Designing a minibinder against an IS110 family transposase from Spirosoma

Target sequence: MDIRYFVGVDIAKATLDWAVYDGKKIVLQTNTPNTIAGIKTALRLLKTLPDWNPKQAVFCMEHTAPAARRHLQGPLA

Starting binder: EKLKEFNKIFRRKFKGGAFVVFLFDDDDDDDFVVEFDNGERFTLKELEKLYKELKKKMKKKGIDDGEYDFEAILLFLMNLIEALKNQ

Structure prediction before any mutation:
Amino acid sequence: MDIRYFVGVDIAKATLDWAVYDGKKIVLQTNTPNTIAGIKTALRLLKTLPDWNPKQAVFCMEHTAPAARRHLQGPLA
Amino acid sequence: EKLKEFNKIFRRKFKGGAFVVFLFDDDDDDDFVVEFDNGERFTLKELEKLYKELKKKMKKKGIDDGEYDFEAILLFLMNLIEALKNQ
């Protein structure tokens, strides 16, 4: 699979910060609510990118709440 | 290589520090896969299971900031995958 776009998302409780990297530079930046409506708005913007195909994109998310990391040290059990 | 360069740009841009999550399409079964920075991989069904287990834990122990933040991440991931499938 050949990846064309890297979509970075900073996830907060109420908002999402989006940035898209095409392998060379940031080509899109936006902020939306952390809701289905906000996600759909961001995806609509992604569709405007040249040759956008979600199968050729990787979404990378980052979260700044250190306490959430403890749920990743093993299975959620 | 491209991922390393992206991570450099991403971390500088967002100043985040907790962890990184990757979402990509798995060609073999037409499902999206979420990979956390500890290497664990989850499908949508597995994320839904994680969400249900987290909610049960939160009801038993009460909610703290870490559990609330992880809930927000899981909800975002599930919503993103659903939106991508309907695109």

All structures and effects on binding described here are computed predictions, not laboratory measurements.

1. What happens with F to S at binder position 19, in strand 1, and D to Q at loop position 37? Result: Predicted binding is reduced. F19 packs against target A68, R69 and L72 and pairs its backbone with target H63, whereas the small S19 only makes a backbone bond to target M61. Neutral Q37 loses the salt bridge to target R69, and the binder shifts. Either loss could contribute.

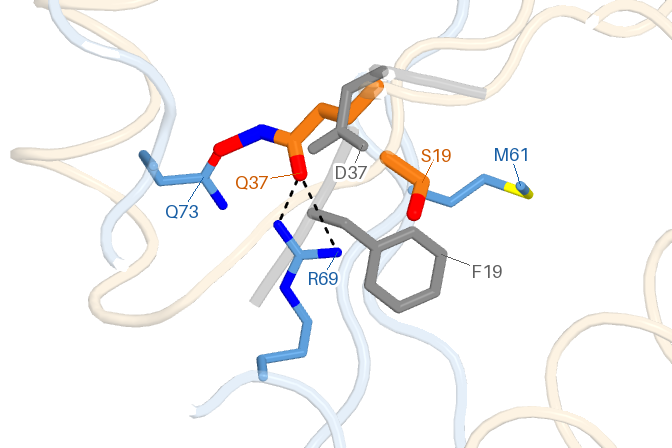
F to S at 19 and D to Q at 37 near target M61, R69 and Q73, with the old binder overlaid on the new pose (old side chains gray, new orange, target blue). Each close-up shows one of several predicted models, with close polar atoms joined by dashes; the description keeps to bonds found in a majority of the models.

2. Is there room for F to W at position 22, in strand 1, and L to Y at 84, in helix 3? Result: The calculation disfavors the pair. W22 loses the packing of F22 on target V58 and C60, while Y84 leaves target L43 and F59 for P54. The larger rings may fit these hydrophobic patches poorly.

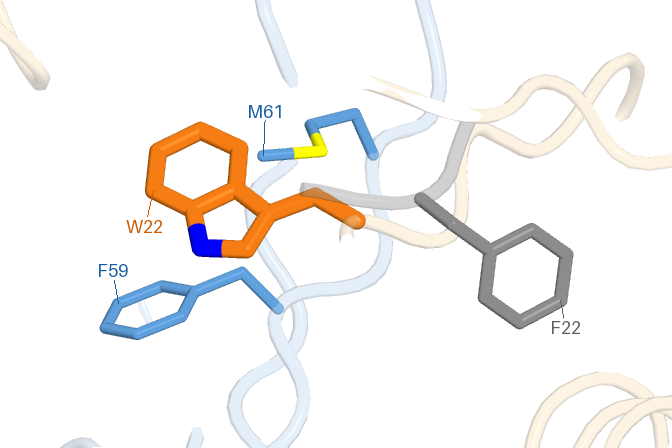
F to W at 22 near target F59 and M61, with the old binder overlaid.

3. How does the binder fare with F to Y at position 6, in helix 1, and A to R at 72, in helix 3? Result: Predicted affinity is higher. A72 only grazes the target, but the long R72 lies against target I11, A12 and K13, plausibly filling unused space. In the shifted pose, Y6 keeps target F6 and trades Y21 and C60 for V58. Both substitutions enter the parent sequence, the best design so far.

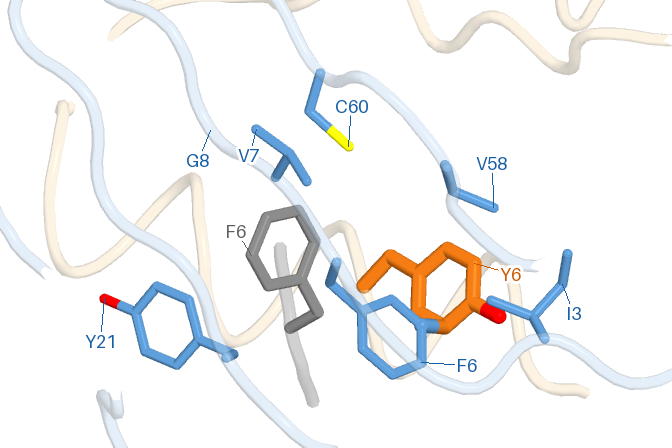
F to Y at 6 among target F6, Y21, V58 and C60.

4. What follows from F to K at position 36, in strand 2, and N to G at 79, in helix 3? Result: Predicted binding is greatly reduced. In the parent sequence, F36 rests on target L72 and N79 on target I36; this candidate cannot be placed reliably at all. A charge at a hydrophobic contact and a helix-weakening glycine are both possible causes.

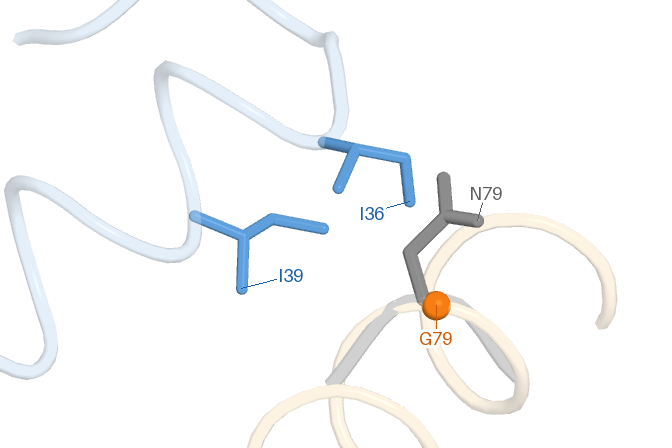
N to G at 79 near target I36 and I39.

5. What about F to H at loop position 14, A to E at loop position 18, E to Y at 40 in strand 3, and F to I at 70 in helix 3? Result: The candidate comes out behind in the prediction. H14 adds a hydrogen bond to target E62, but E18 loses a backbone bond to target R69 and brings like charge near that E62. Y40 lets go of target L76, and I70 of target H71 and L72. The losses seem to outweigh the gain.

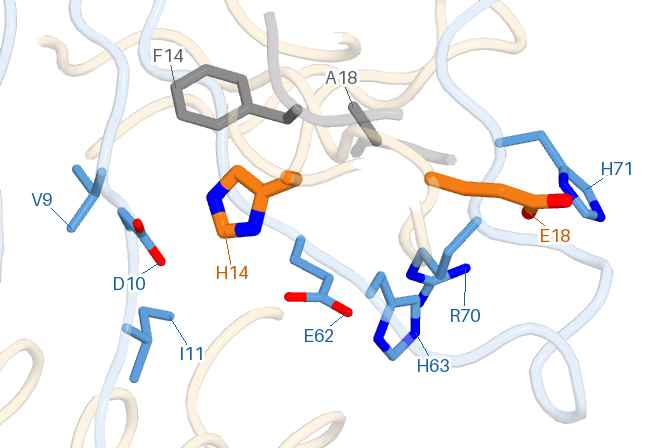
A to E at 18 and F to H at 14 near target D10, E62 and H63.

6. How does strand 1 respond to V to T at position 20 and D to W at 25? Result: Predicted binding is greatly improved. V20 packs on target C60; after a shift in pose, T20 pairs its backbone with target M61 and hydrogen-bonds to the backbone of target H63. Binder V21 also gains a backbone bond to target M61. W25 still lies against target K55, without the salt bridge. Better strand pairing may explain the gain, though neither substitution is tried alone. Both are carried forward.

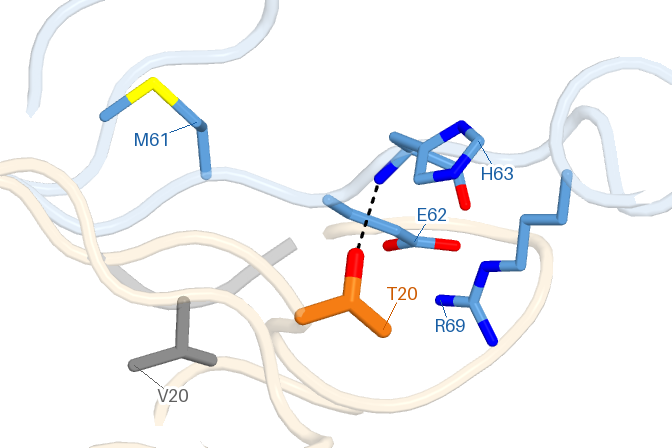
V to T at 20 beside target M61, E62 and H63, with the old binder overlaid.

7. What is the effect of F to M at loop position 14 and F to V at strand position 22? Result: Predicted binding is essentially unchanged, so the parent sequence stays. Neither residue at 14 holds a steady contact. V22 covers target V58 and C60 as F22 does, suggesting that a smaller hydrophobic side chain suffices.

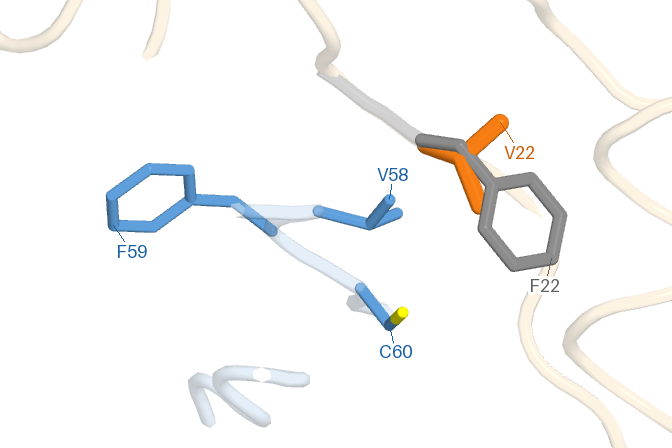
F to V at 22 beside target V58, F59 and C60.

8. What comes of F to L at position 14 with L to V at 80, in helix 3? Result: The calculation has no clear preference, and neither is kept. L14 picks up target A19, while the shorter V80 trades target L43 and F59 for I39, another hydrophobic partner.

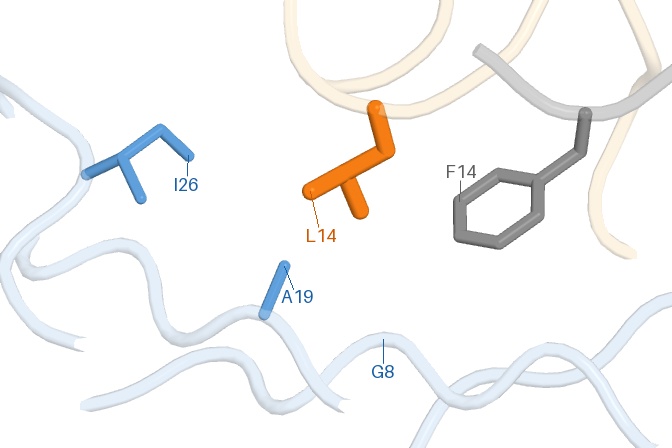
F to L at 14 near target G8, A19 and I26, with the old binder overlaid.

9. How does helix 3 take L to H at position 80 and L to R at 84? Result: Predicted affinity is much lower. Both leucines pack on target L43 and F59, and neither replacement holds a steady contact. The binder shifts, with its F70 moving onto that patch. These nonpolar target residues probably offer little to polar or charged side chains.

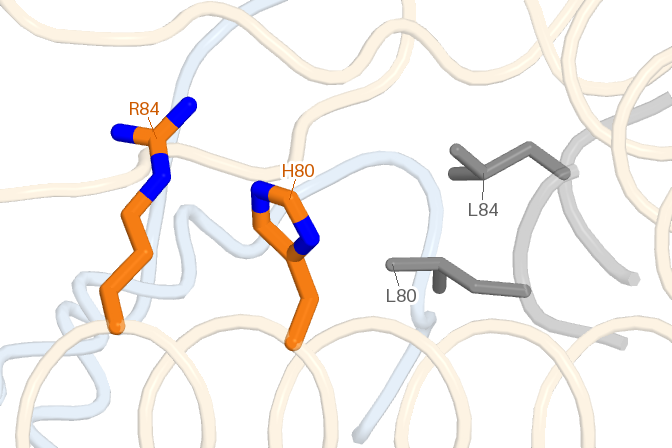
L to H at 80 and L to R at 84, with the old binder overlaid and no target residue close enough to draw.

10. What happens on combining F to M at position 10 in helix 1, L to Y at 23 in strand 1, D to K at 37, and R to Y at 72? Result: Predicted affinity is about level, and the parent sequence stands. M10 moves from target G8, A19 and Y21 to F6 and C60. Y23 preserves the backbone bond and packing with target F59. Y72 covers target I11, A12 and K13 like arginine, so reach may matter more than charge. K37 loses the salt bridge to target R69, which appears dispensable here.

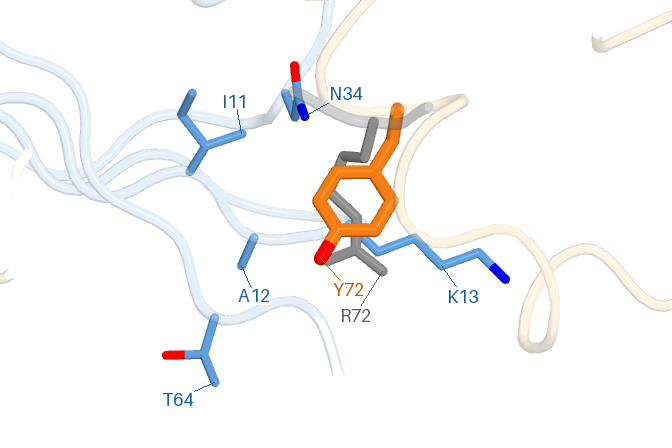
R to Y at 72 against target I11, A12 and K13.

11. What do F to L at position 32, in strand 2, and L to A at 50, in helix 2, do? Result: Predicted binding holds steady, and neither is adopted. L32 loses target P54, while A50 settles against target L72, which L50 only brushes. Two salt bridges appear elsewhere, so small gains and losses may cancel.

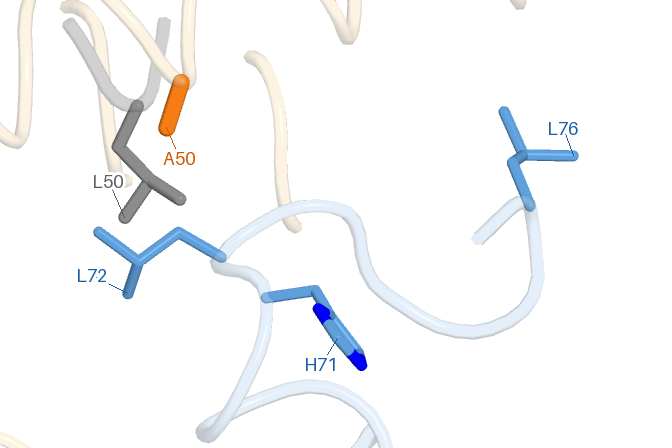
L to A at 50 near target H71, L72 and L76.

12. What if D to Y at loop position 64 accompanies L to V at 80? Result: The candidate ties in the prediction and is set aside. Position 64 has no lasting contact before or after. V80 again swaps target L43 and F59 for I39, reinforcing the idea that valine is tolerated.

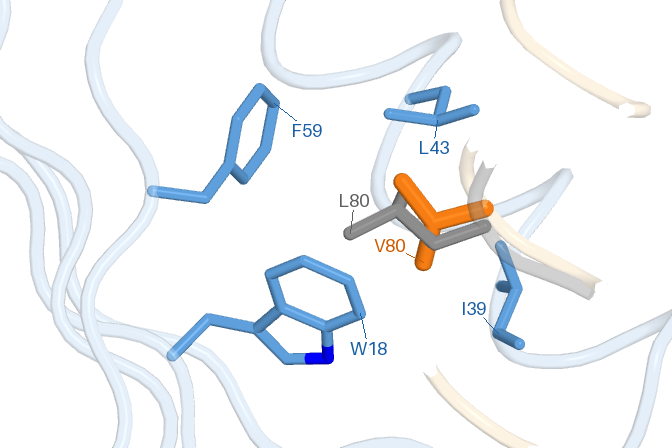
L to V at 80 near target I39, L43 and F59.

13. How do G to H at loop position 16, F to M at 24 and W to Q at 25 in strand 1, and F to V at 76 in helix 3 perform? Result: The calculation disfavors them. H16 scarcely reaches target E62, while M24 and Q25 retain target V58 and K55, respectively. F76 fills a pocket of target V9, I11, L16, W18, I39 and M61, of which V76 touches only I11. Underfilling this pocket is a likely, though not isolated, cause.

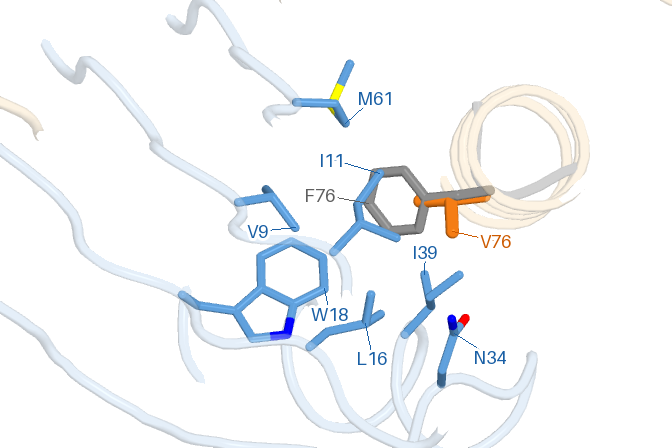
F to V at 76 among target V9, I11, L16, W18, I39 and M61.

14. What about K to R at position 57, in helix 2, with F to L at 76? Result: Predicted binding is unchanged, as is the parent sequence. K57 only grazes target H71, whereas R57 packs on target L76 and bonds to its backbone. Binder L76 retains target I11, L16 and I39. Leucine may fill enough of the pocket, or R57 may compensate.

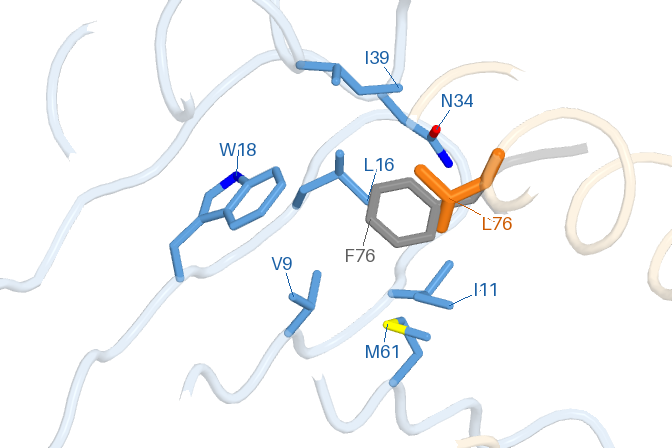
F to L at 76 among target I11, L16, W18 and I39.

15. What follows from I to F at position 9 and F to V at 10 in helix 1, plus E to Y at 67 and L to M at 80 in helix 3? Result: Predicted affinity stays similar, and none is kept. F9 retains target Y21, but the short V10 loses its packing. Y67 adds target A68 and a hydrogen bond to target H71, and M80 reaches target W18 as well as L43 and F59. Gains on one helix may offset losses on the other.

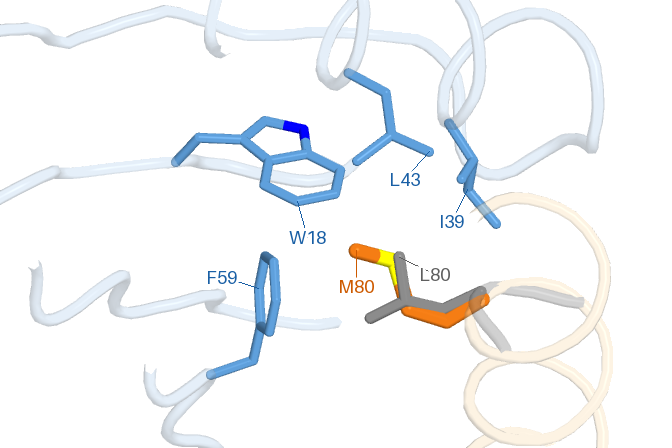
L to M at 80 among target W18, L43 and F59.

16. How does the calculation treat F to W at strand position 19 and I to L at 73, in helix 3? Result: It neither favors nor disfavors them, so the parent sequence remains. L73 packs on target H63 as I73 does. W19 makes only glancing contacts, whereas F19 now packs on target G8, C60 and M61. The contacts do not explain why this costs so little.

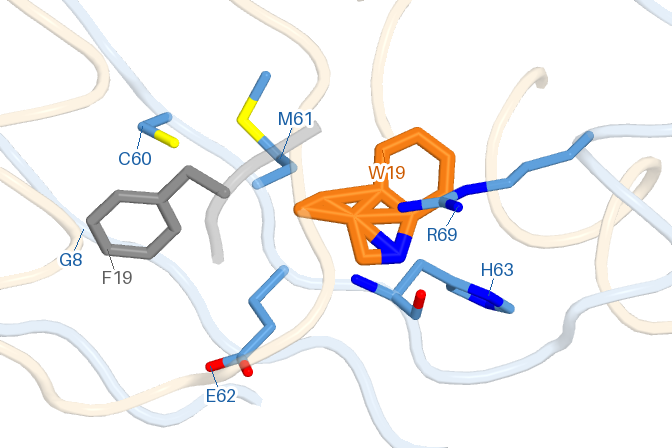
F to W at 19 near target G8, C60, M61 and H63.

17. What happens with F to M at position 14, A to S at 18 and D to E at 27, all in loops, plus L to F at 77 in helix 3? Result: The candidate comes out ahead in the prediction. A18 hardly meets the target, but S18 hydrogen-bonds to target E62, touches T64 and makes a backbone bond to R69. The longer E27 reaches the backbone of target M1, F77 keeps target M61, and M14 has no steady partner. As the pose shifts, binder F19 pairs with target H63 and T20 loses its bond to target M61. The new polar contacts may help, but credit cannot be divided. All four are carried forward.

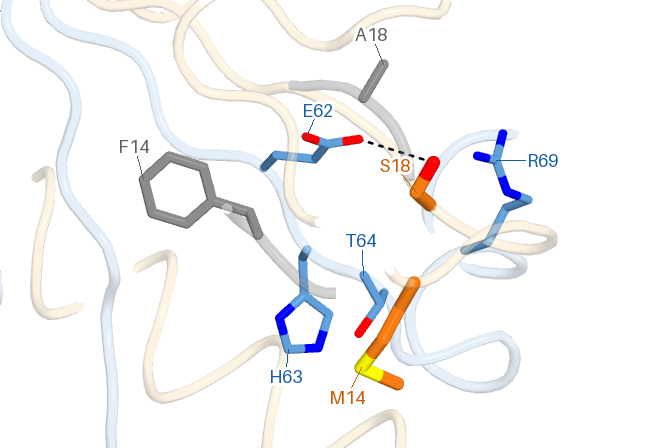
F to M at 14 and A to S at 18 near target E62, T64 and R69, with the old binder overlaid.

18. What is the effect of F to H at position 36 in strand 2, N to V at loop position 38, and E to D at 40 and F to Y at 42 in strand 3? Result: Predicted binding is sharply reduced. V38 cannot make the hydrogen bond N38 gives the backbone of target L72, although H36 forms one and still packs there. D40 and Y42 contribute little contact. The binder shifts, breaking the bonds of S18 to target E62 and F19 to target H63, which may be the larger cost.

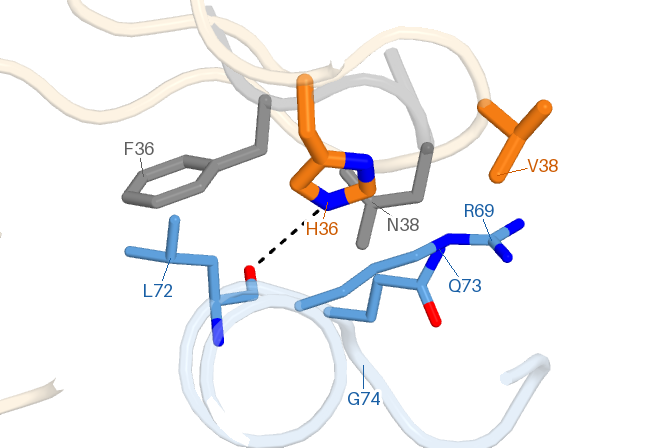
F to H at 36 and N to V at 38 near target R69, L72 and Q73.

19. What comes of L to S at position 3 in helix 1, E to L at loop position 27, and F to Y at 77 and L to I at 80 in helix 3? Result: Predicted affinity is lower. S3 loses target V58, and nonpolar L27 loses the hydrogen bond to target M1. Y77 adds a bond to target H63, while I80 keeps target F59 and trades L43 for W18 and I39. In the shifted pose, these gains apparently fall short of the losses.

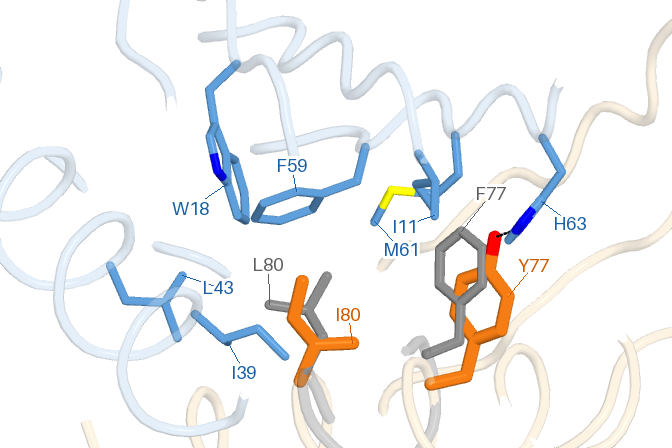
L to I at 80 and F to Y at 77 near target W18, I39, F59, M61 and H63.

The best design is candidate 17, which includes the substitutions from candidates 3 and 6 and is predicted to bind far better than the start: EKLKEYNKIFRRKMKGGSFTVFLFWDEDDDDFVVEFDNGERFTLKELEKLYKELKKKMKKKGIDDGEYDFERILLFFMNLIEALKNQ

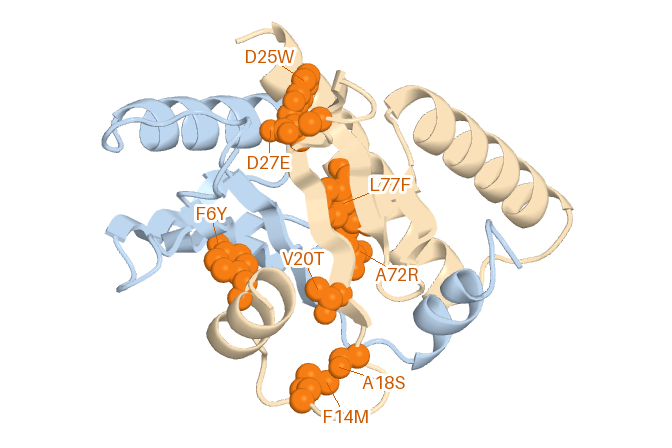
The final complex, with the target pale blue, the binder pale orange and side chains that differ from the start as orange spheres.

The predictions favor a binder that pairs its backbone at 19, 21 and 23 with target H63, M61 and F59. Around this strand, they favor the small hydroxyl side chains S18 and T20 near target E62 and H63, and phenylalanine or valine at 22 over target V58 and C60. The best design also has W25 against target K55, and F36 and N38 at target L72.

On helix 3, the calculation favors a long or large side chain at 72, along target I11 to K13, and phenylalanine or leucine at 76, in the pocket around target I11, L16 and I39. Positions 80 and 84 suit nonpolar side chains facing target L43 and F59, with leucine at both, or valine or methionine at 80.

Judging from combined substitutions, the predictions argue against polar or charged residues at 80 and 84, larger rings at 22 and 84, shrinking 19 to serine or 76 to valine, and replacing F36 along with N38 or N79. The salt bridges from binder positions 25 and 37 appear expendable next to backbone pairing and well-fitted hydrophobic packing.